Biochemist: The binder covers a largely hydrophobic surface of strands and neighboring loops on proteasome assembly chaperone 4 from Cicadellinae.

The target sequence is: MEISSRPTETAQIEFTDSRFKTHSFSEKIGSTGVLFKVLKMKDSLFVWIGSSQEPKLMNMCVAMKNPYESLPLTTQVLGSRSDEMSPGLASQLTRRLNKPVFVGVNIELDRFLFPEVTKRLNEEIKKHPEYF

The starting minibinder, 63 residues long, is: GLSLSERIAIILLKRMMQNFFSEEERKKLIEAFEEYKSATDKKEKEKKKKDLMNLMIRFIVKQ

Folding the sequences together gives this model.
Amino acid sequence: MEISSRPTETAQIEFTDSRFKTHSFSEKIGSTGVLFKVLKMKDSLFVWIGSSQEPKLMNMCVAMKNPYESLPLTTQVLGSRSDEMSPGLASQLTRRLNKPVFVGVNIELDRFLFPEVTKRLNEEIKKHPEYF
Amino acid sequence: GLSLSERIAIILLKRMMQNFFSEEERKKLIEAFEEYKSATDKKEKEKKKKDLMNLMIRFIVKQ
Repeated sequence: MEISSRPTETAQIEFTDSRFKTHSFSEKIGSTGVLFKVLKMKDSLFVWIGSSQEPKLMNMCVAMKNPYESLPLTTQVLGSRSDEMSPGLASQLTRRLNKPVFVGVNIELDRFLFPEVTKRLNEEIKKHPEYF
Repeated sequence: GLSLSERIAIILLKRMMQNFFSEEERKKLIEAFEEYKSATDKKEKEKKKKDLMNLMIRFIVKQ
């Protein structure tokens, strides 16, 4: 990463004043309020799934297409093997959207509720594809 | 050098800093990144990485 400590270069990077808005939505899944944040970047997507009360980024996986296989390649970027949802969701989204997708699931949720998280996200992609 | 996972995380942070944060937020993120870079103890460096990532997501959530 190239982060400049010089004021001039920092001002040049921020000059565009082109800060993009994040896309935000939430759903109560089981007894848990689940916040979704989606950051659309030029050639990739970041999806964070967590709590507004204690926002953390402890888990993250990235998926990207592999020209030699139908299943995307996934890489754990942050966190441990206890994060069972981020890799699968990242792979699914990369296949659907045909671009690299970073996914961070950072909320404690009963495993049988994982399909409801995926379902809600897929519904949002259908309703508002411009944010993905 | 840096592990693959660390390189990927840094690339994401750089891309996000270009597009999603105010000048004030970026200043605070740069300070946190410099603390991460300057840490020499492995446990402290891992903690500073987590602090940086949590700071980043807090700014995103508050938007």

How do they meet?

Structural biologist: The binder's first and third helices lie against that surface, along with the loop after helix 1. All structures and outcomes here are computed predictions, not measurements. Each candidate is built from and compared with the reference, the best design so far.

Biochemist: What does L12→F do in helix 1?

Structural biologist: It is predicted to be advantageous and becomes the reference. Leucine touches target M41, F46, M60 and F102, and phenylalanine keeps the last three. Its larger ring plausibly fits this aromatic, methionine-rich patch better.

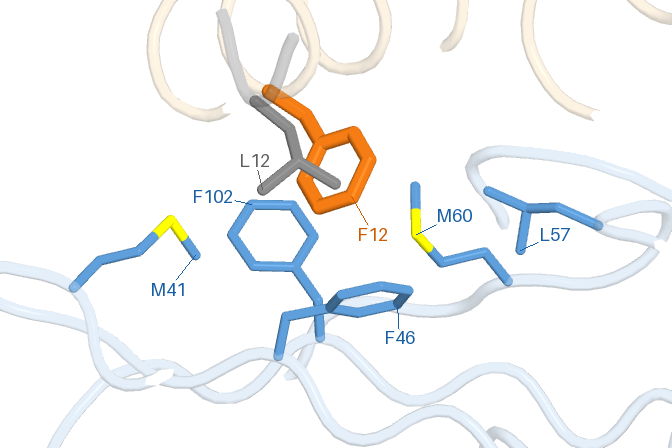
L12→F, with the old side chain gray, the new one orange, and target residues including F46, M60 and F102 blue. Dashes in these pictures mark polar contacts in a single prediction; only those that persist from model to model count as bonds in the text.

Biochemist: And F12→R + F20→G?

Structural biologist: The pair is predicted to be severely damaging, and the binder cannot be placed reliably. Arginine would bring charge into the hydrophobic patch, while glycine removes the loop side chain that meets target F20, T22, L39 and M41. Either could be responsible.

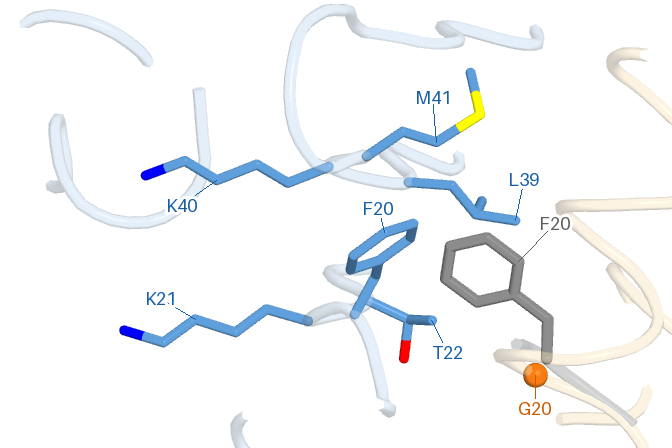
F20→G laid onto the earlier pose, near target F20, T22, L39 and M41.

Biochemist: What about I60→E in helix 3?

Structural biologist: It is expected to reduce affinity sharply. Isoleucine rests against target K37 and L39, whereas glutamate yields no dependable arrangement. Despite the nearby lysine, partly burying a carboxylate beside leucine may cost too much.

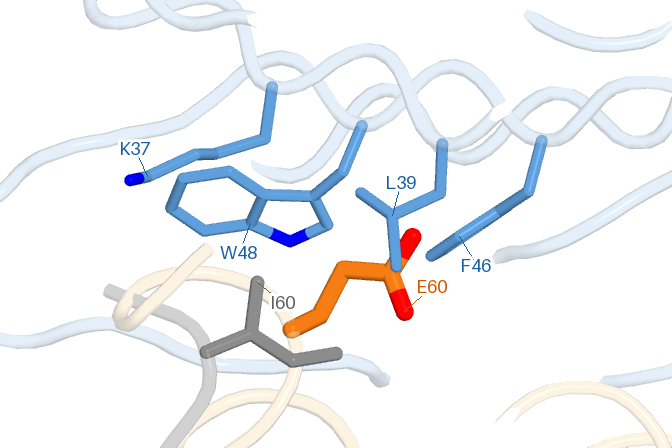
I60→E laid onto the earlier pose, near target K37, L39, F46 and W48.

Biochemist: How does S5→Y + I8→M fare in helix 1?

Structural biologist: This candidate is predicted to destabilize the complex greatly. Position 5 leaves target V77 for V62, M64, L73 and T75, hydrogen bonding to the L73 backbone. Position 8 trades target V62, T75, V77 and F102 for M64 and P100, and binder M16 loses target F46. The longer side chains may push the helix out of place.

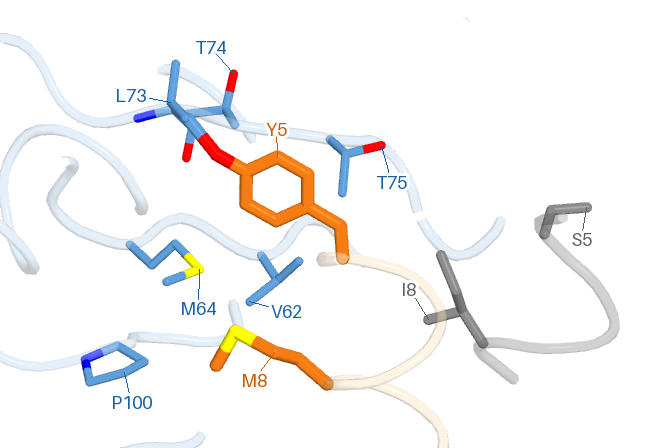
S5→Y + I8→M, with the old binder laid onto the new pose, near target V62, M64, L73 and P100.

Biochemist: What happens with N19→E + K50→E?

Structural biologist: Together they are predicted to stabilize the complex, and both join F12 in the reference. In helix 1, position 19 moves from target F20 to a salt bridge with target K21. In helix 3, position 50 still touches target M58. Binder M16 also gains target M41, and binder F20 gains target K21. Charge pairing may help, but neither substitution is tested alone.

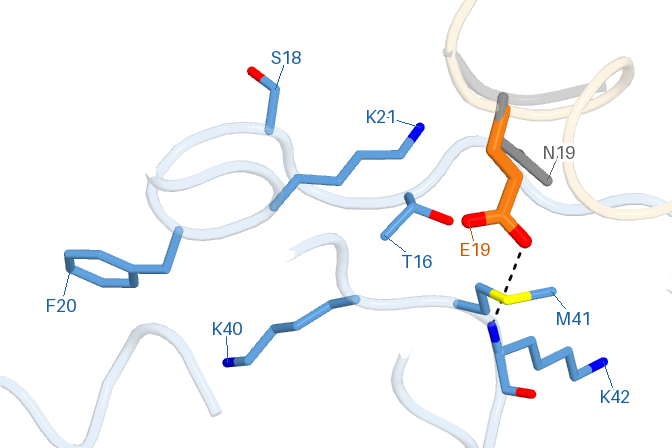
N19→E beside target F20, K21 and K42.

Biochemist: And I60→A + Q63→I, near the binder's C-terminus?

Structural biologist: They are predicted to be tolerated, leaving the reference unchanged. Alanine only grazes target K37 and L39, but I63 reaches target T22, and the backbones of binder V61 and I63 hydrogen bond to target K37. V61 loses target L35, so gains and losses may cancel.

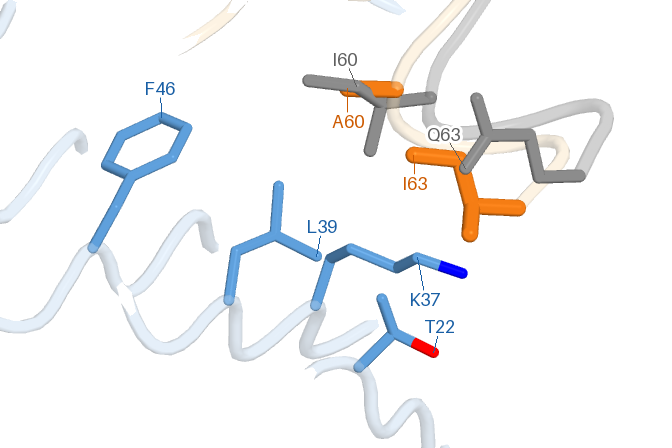
I60→A + Q63→I beside target T22, K37 and L39.

Biochemist: What does S5→T do?

Structural biologist: Expected affinity stays about the same. Serine lies against target V77, while threonine just brushes T75, Q76 and V77. Binder I8 loses target T75 and binder V61 gains target S52, with no apparent net benefit.

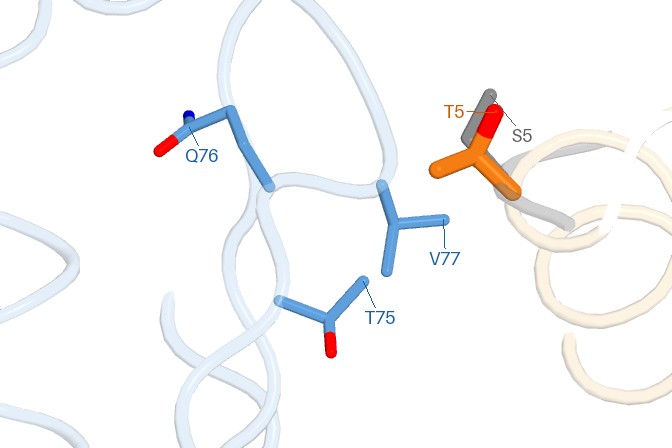
S5→T beside target T75, Q76 and V77.

Biochemist: How about F20→V + N54→T?

Structural biologist: A large loss of affinity is predicted. Binder F20 sits against target K21, T22, L39 and M41, whereas valine makes only glancing contacts. In helix 3, position 54 loses target K56 and its hydrogen bond to the target L57 backbone. The binder's E19 salt bridge also goes. With both sites disturbed, this pair cannot separate the causes.

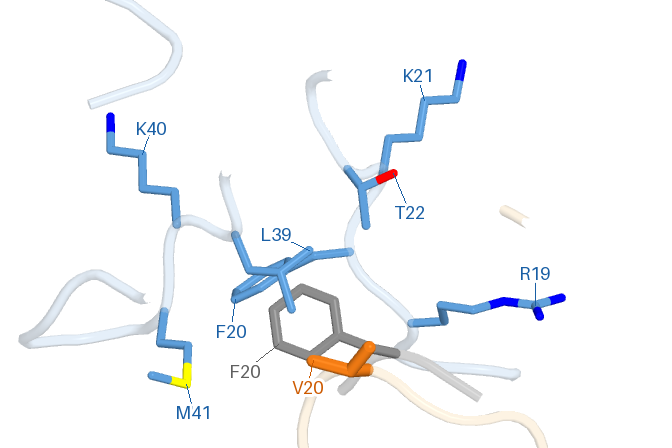
F20→V near target R19, F20, K21 and L39.

Biochemist: And S5→A + L52→A?

Structural biologist: That is predicted to be damaging. A5 only skims target Q76 and V77, and position 52 in helix 3 has no persistent target contact before or after. Leucine might support the binder's own fold, but the contacts do not settle it.

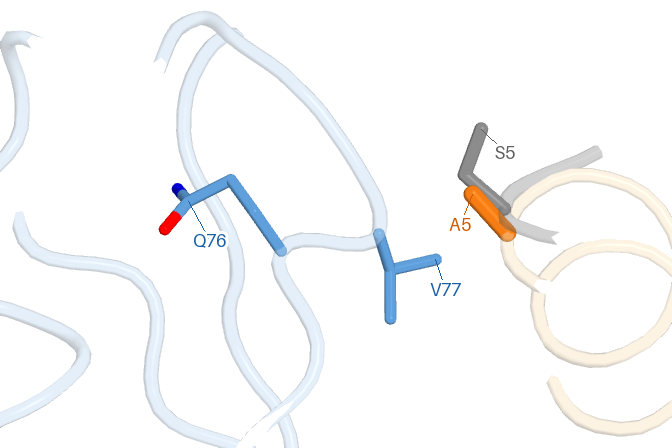
S5→A, from the paired substitution, beside target Q76 and V77.

Biochemist: What about S5→A alone?

Structural biologist: It is predicted to be tolerated, without displacing the reference. Alanine keeps the contact with target V77, so the hydroxyl seems dispensable. This points to L52→A, alone or in combination, as the previous candidate's problem.

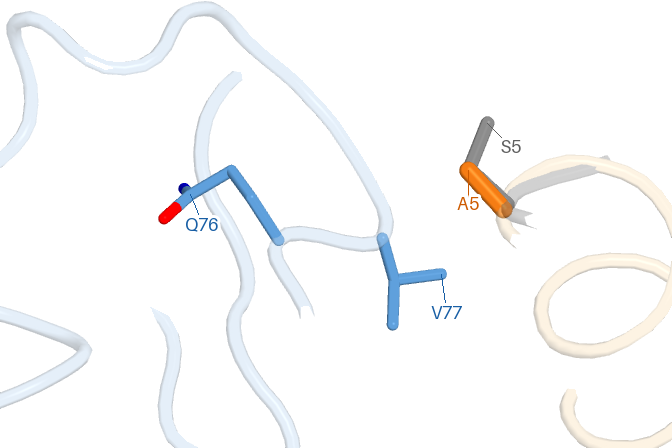
S5→A alone beside target Q76 and V77.

Biochemist: And F20→V alone?

Structural biologist: It is predicted to destabilize the complex severely. Valine keeps target L39 but loses K21, T22 and M41, and binder E19 loses its salt bridge. The ring probably spans a patch too wide for valine and helps position its neighbor.

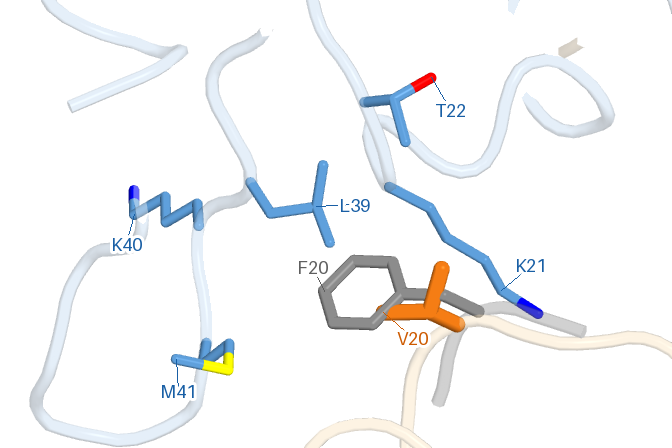
F20→V beside target K21, T22, L39 and M41.

Biochemist: What does I60→A do by itself?

Structural biologist: Little change in affinity is expected. Side-chain packing against target K37 and L39 gives way to a hydrogen bond from the binder backbone to K37. Since trimming is tolerated, glutamate's trouble more likely comes from its charge than from removing isoleucine.

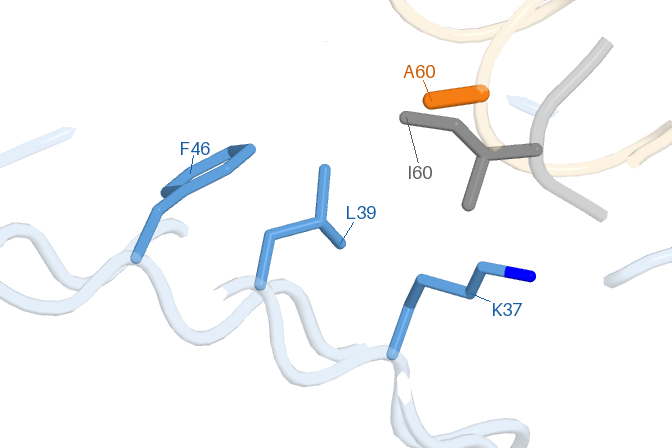
I60→A beside target K37, L39 and F46.

Biochemist: And N54→T by itself?

Structural biologist: The prediction is neutral. Threonine preserves both the contact with target K56 and the hydrogen bond to the target L57 backbone, as a small polar residue can. F20→V is therefore enough to account for their joint result.

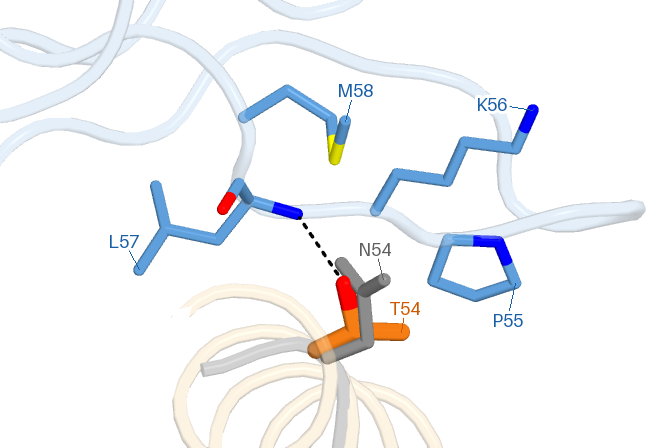
N54→T beside target P55, K56 and L57.

Biochemist: How does F12→V + R15→N fare?

Structural biologist: It is predicted to be highly damaging. Valine retains target F102 but loses M41, F46 and M60, and position 15, a helical turn away, lets go of target M41. The E19 salt bridge disappears too. An underfilled hydrophobic patch is plausible, though neither substitution is isolated.

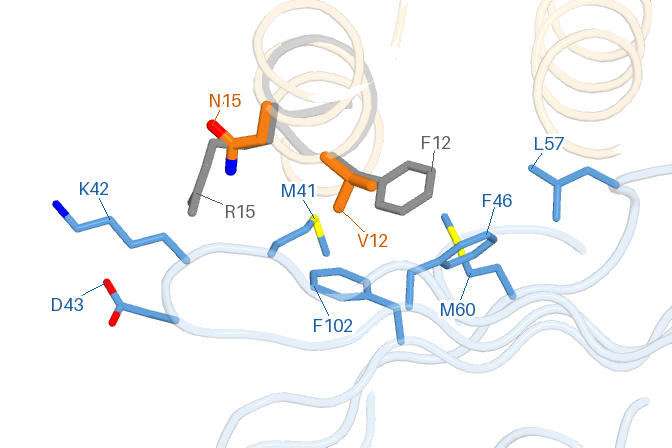
F12→V + R15→N near target M41, F46, M60 and F102.

Biochemist: What about S5→A + K45→R?

Structural biologist: The pair is predicted to be tolerated, with no advantage. Position 5 still meets target V77, and position 45 in helix 3 stays positive without steadily engaging the target.

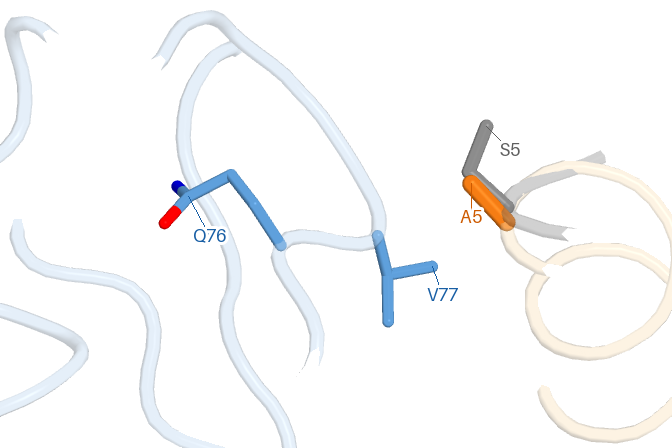
S5→A next to target Q76 and V77.

Biochemist: And E19→Q?

Structural biologist: Predicted affinity is essentially unchanged, so E19 stays. The salt bridge to target K21 is replaced by a backbone hydrogen bond to target S18, and binder F20 loses target T22. The bridge thus appears dispensable, which cautions against crediting it for the earlier gain.

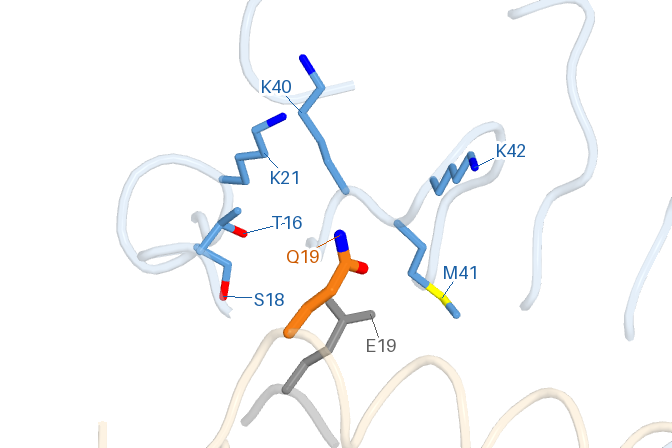
E19→Q beside target S18 and K21.

Biochemist: What happens with I8→V?

Structural biologist: It is predicted to leave the complex about as stable. The shorter side chain keeps target V77 and gives up T75, which binder L4 now touches, perhaps compensating.

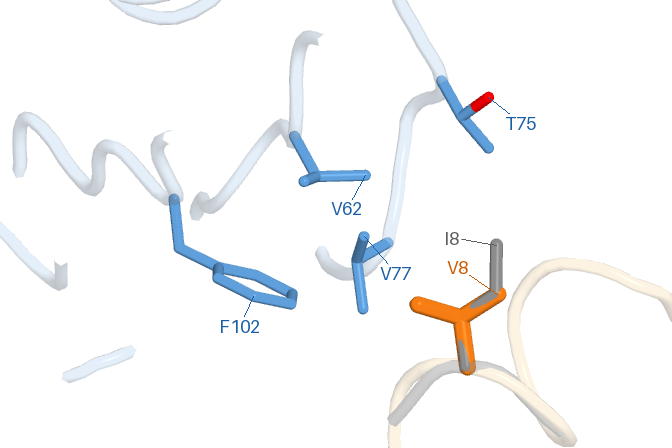
I8→V near target V62, T75, V77 and F102.

Biochemist: How about R15→Q + M16→V in helix 1?

Structural biologist: This candidate is predicted to be tolerated, and the reference stands. Both positions still touch target M41, although valine loses target L39 and F46. Methionine's full reach seems unnecessary here.

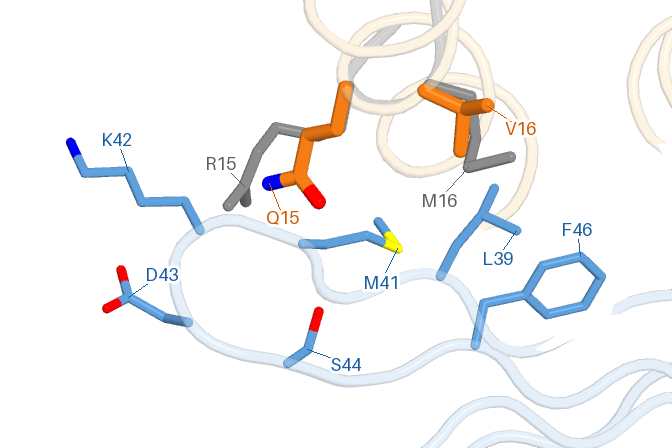
R15→Q + M16→V beside target L39, M41 and F46.

Biochemist: And M16→I + F20→V?

Structural biologist: They are expected to reduce affinity greatly. Isoleucine keeps target L39 but loses M41 and F46, while valine leaves the ring's patch for target F20. Binder R15 loses target M41, and the E19 salt bridge breaks. F20→V is very damaging alone, so isoleucine's share is unclear.

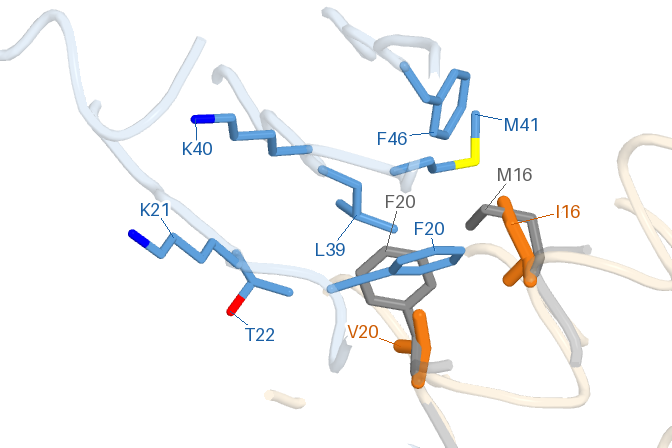
M16→I + F20→V near target F20, L39, M41 and F46.

Biochemist: Which design is best overall?

Structural biologist: The one carrying L12→F + N19→E + K50→E, predicted to be far better than the start.

Its sequence is: GLSLSERIAIIFLKRMMQEFFSEEERKKLIEAFEEYKSATDKKEKEKKKEDLMNLMIRFIVKQ

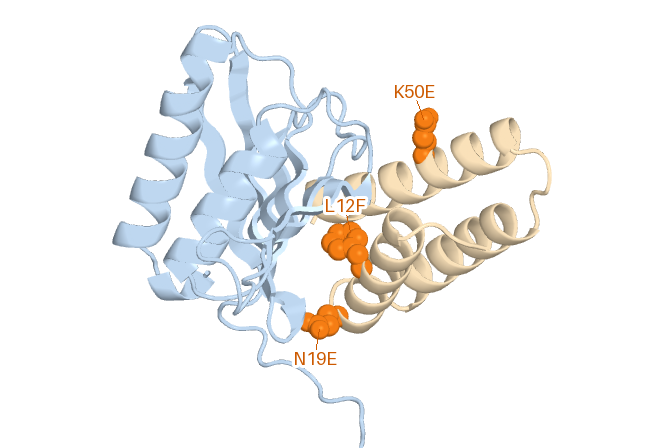
The final complex, with the target pale blue, the binder pale orange, and the side chains of L12→F + N19→E + K50→E as orange spheres.

Biochemist: So what does this target want from a binder?

Structural biologist: The predictions favor two aromatic anchors: binder F12 against target M41, F46, M60 and F102, and binder F20 against target K21, T22, L39 and M41. On helix 3, hydrophobic M53, I57 and V61 cover the area around target W48, P55 and L57, though no candidate varies them. Glutamates at binder 19 and 50 are favored as a pair, with glutamine also acceptable at 19.

Elsewhere on the binder, the predictions accept a small residue at 5, isoleucine or valine at 8, asparagine or threonine for the hydrogen bond at 54, and isoleucine or alanine at 60. They disfavor shrinking F20 and placing glutamate at 60. On the less direct evidence of paired substitutions, they also argue against arginine or valine at 12, longer side chains at 5 and 8 together, and trimming L52.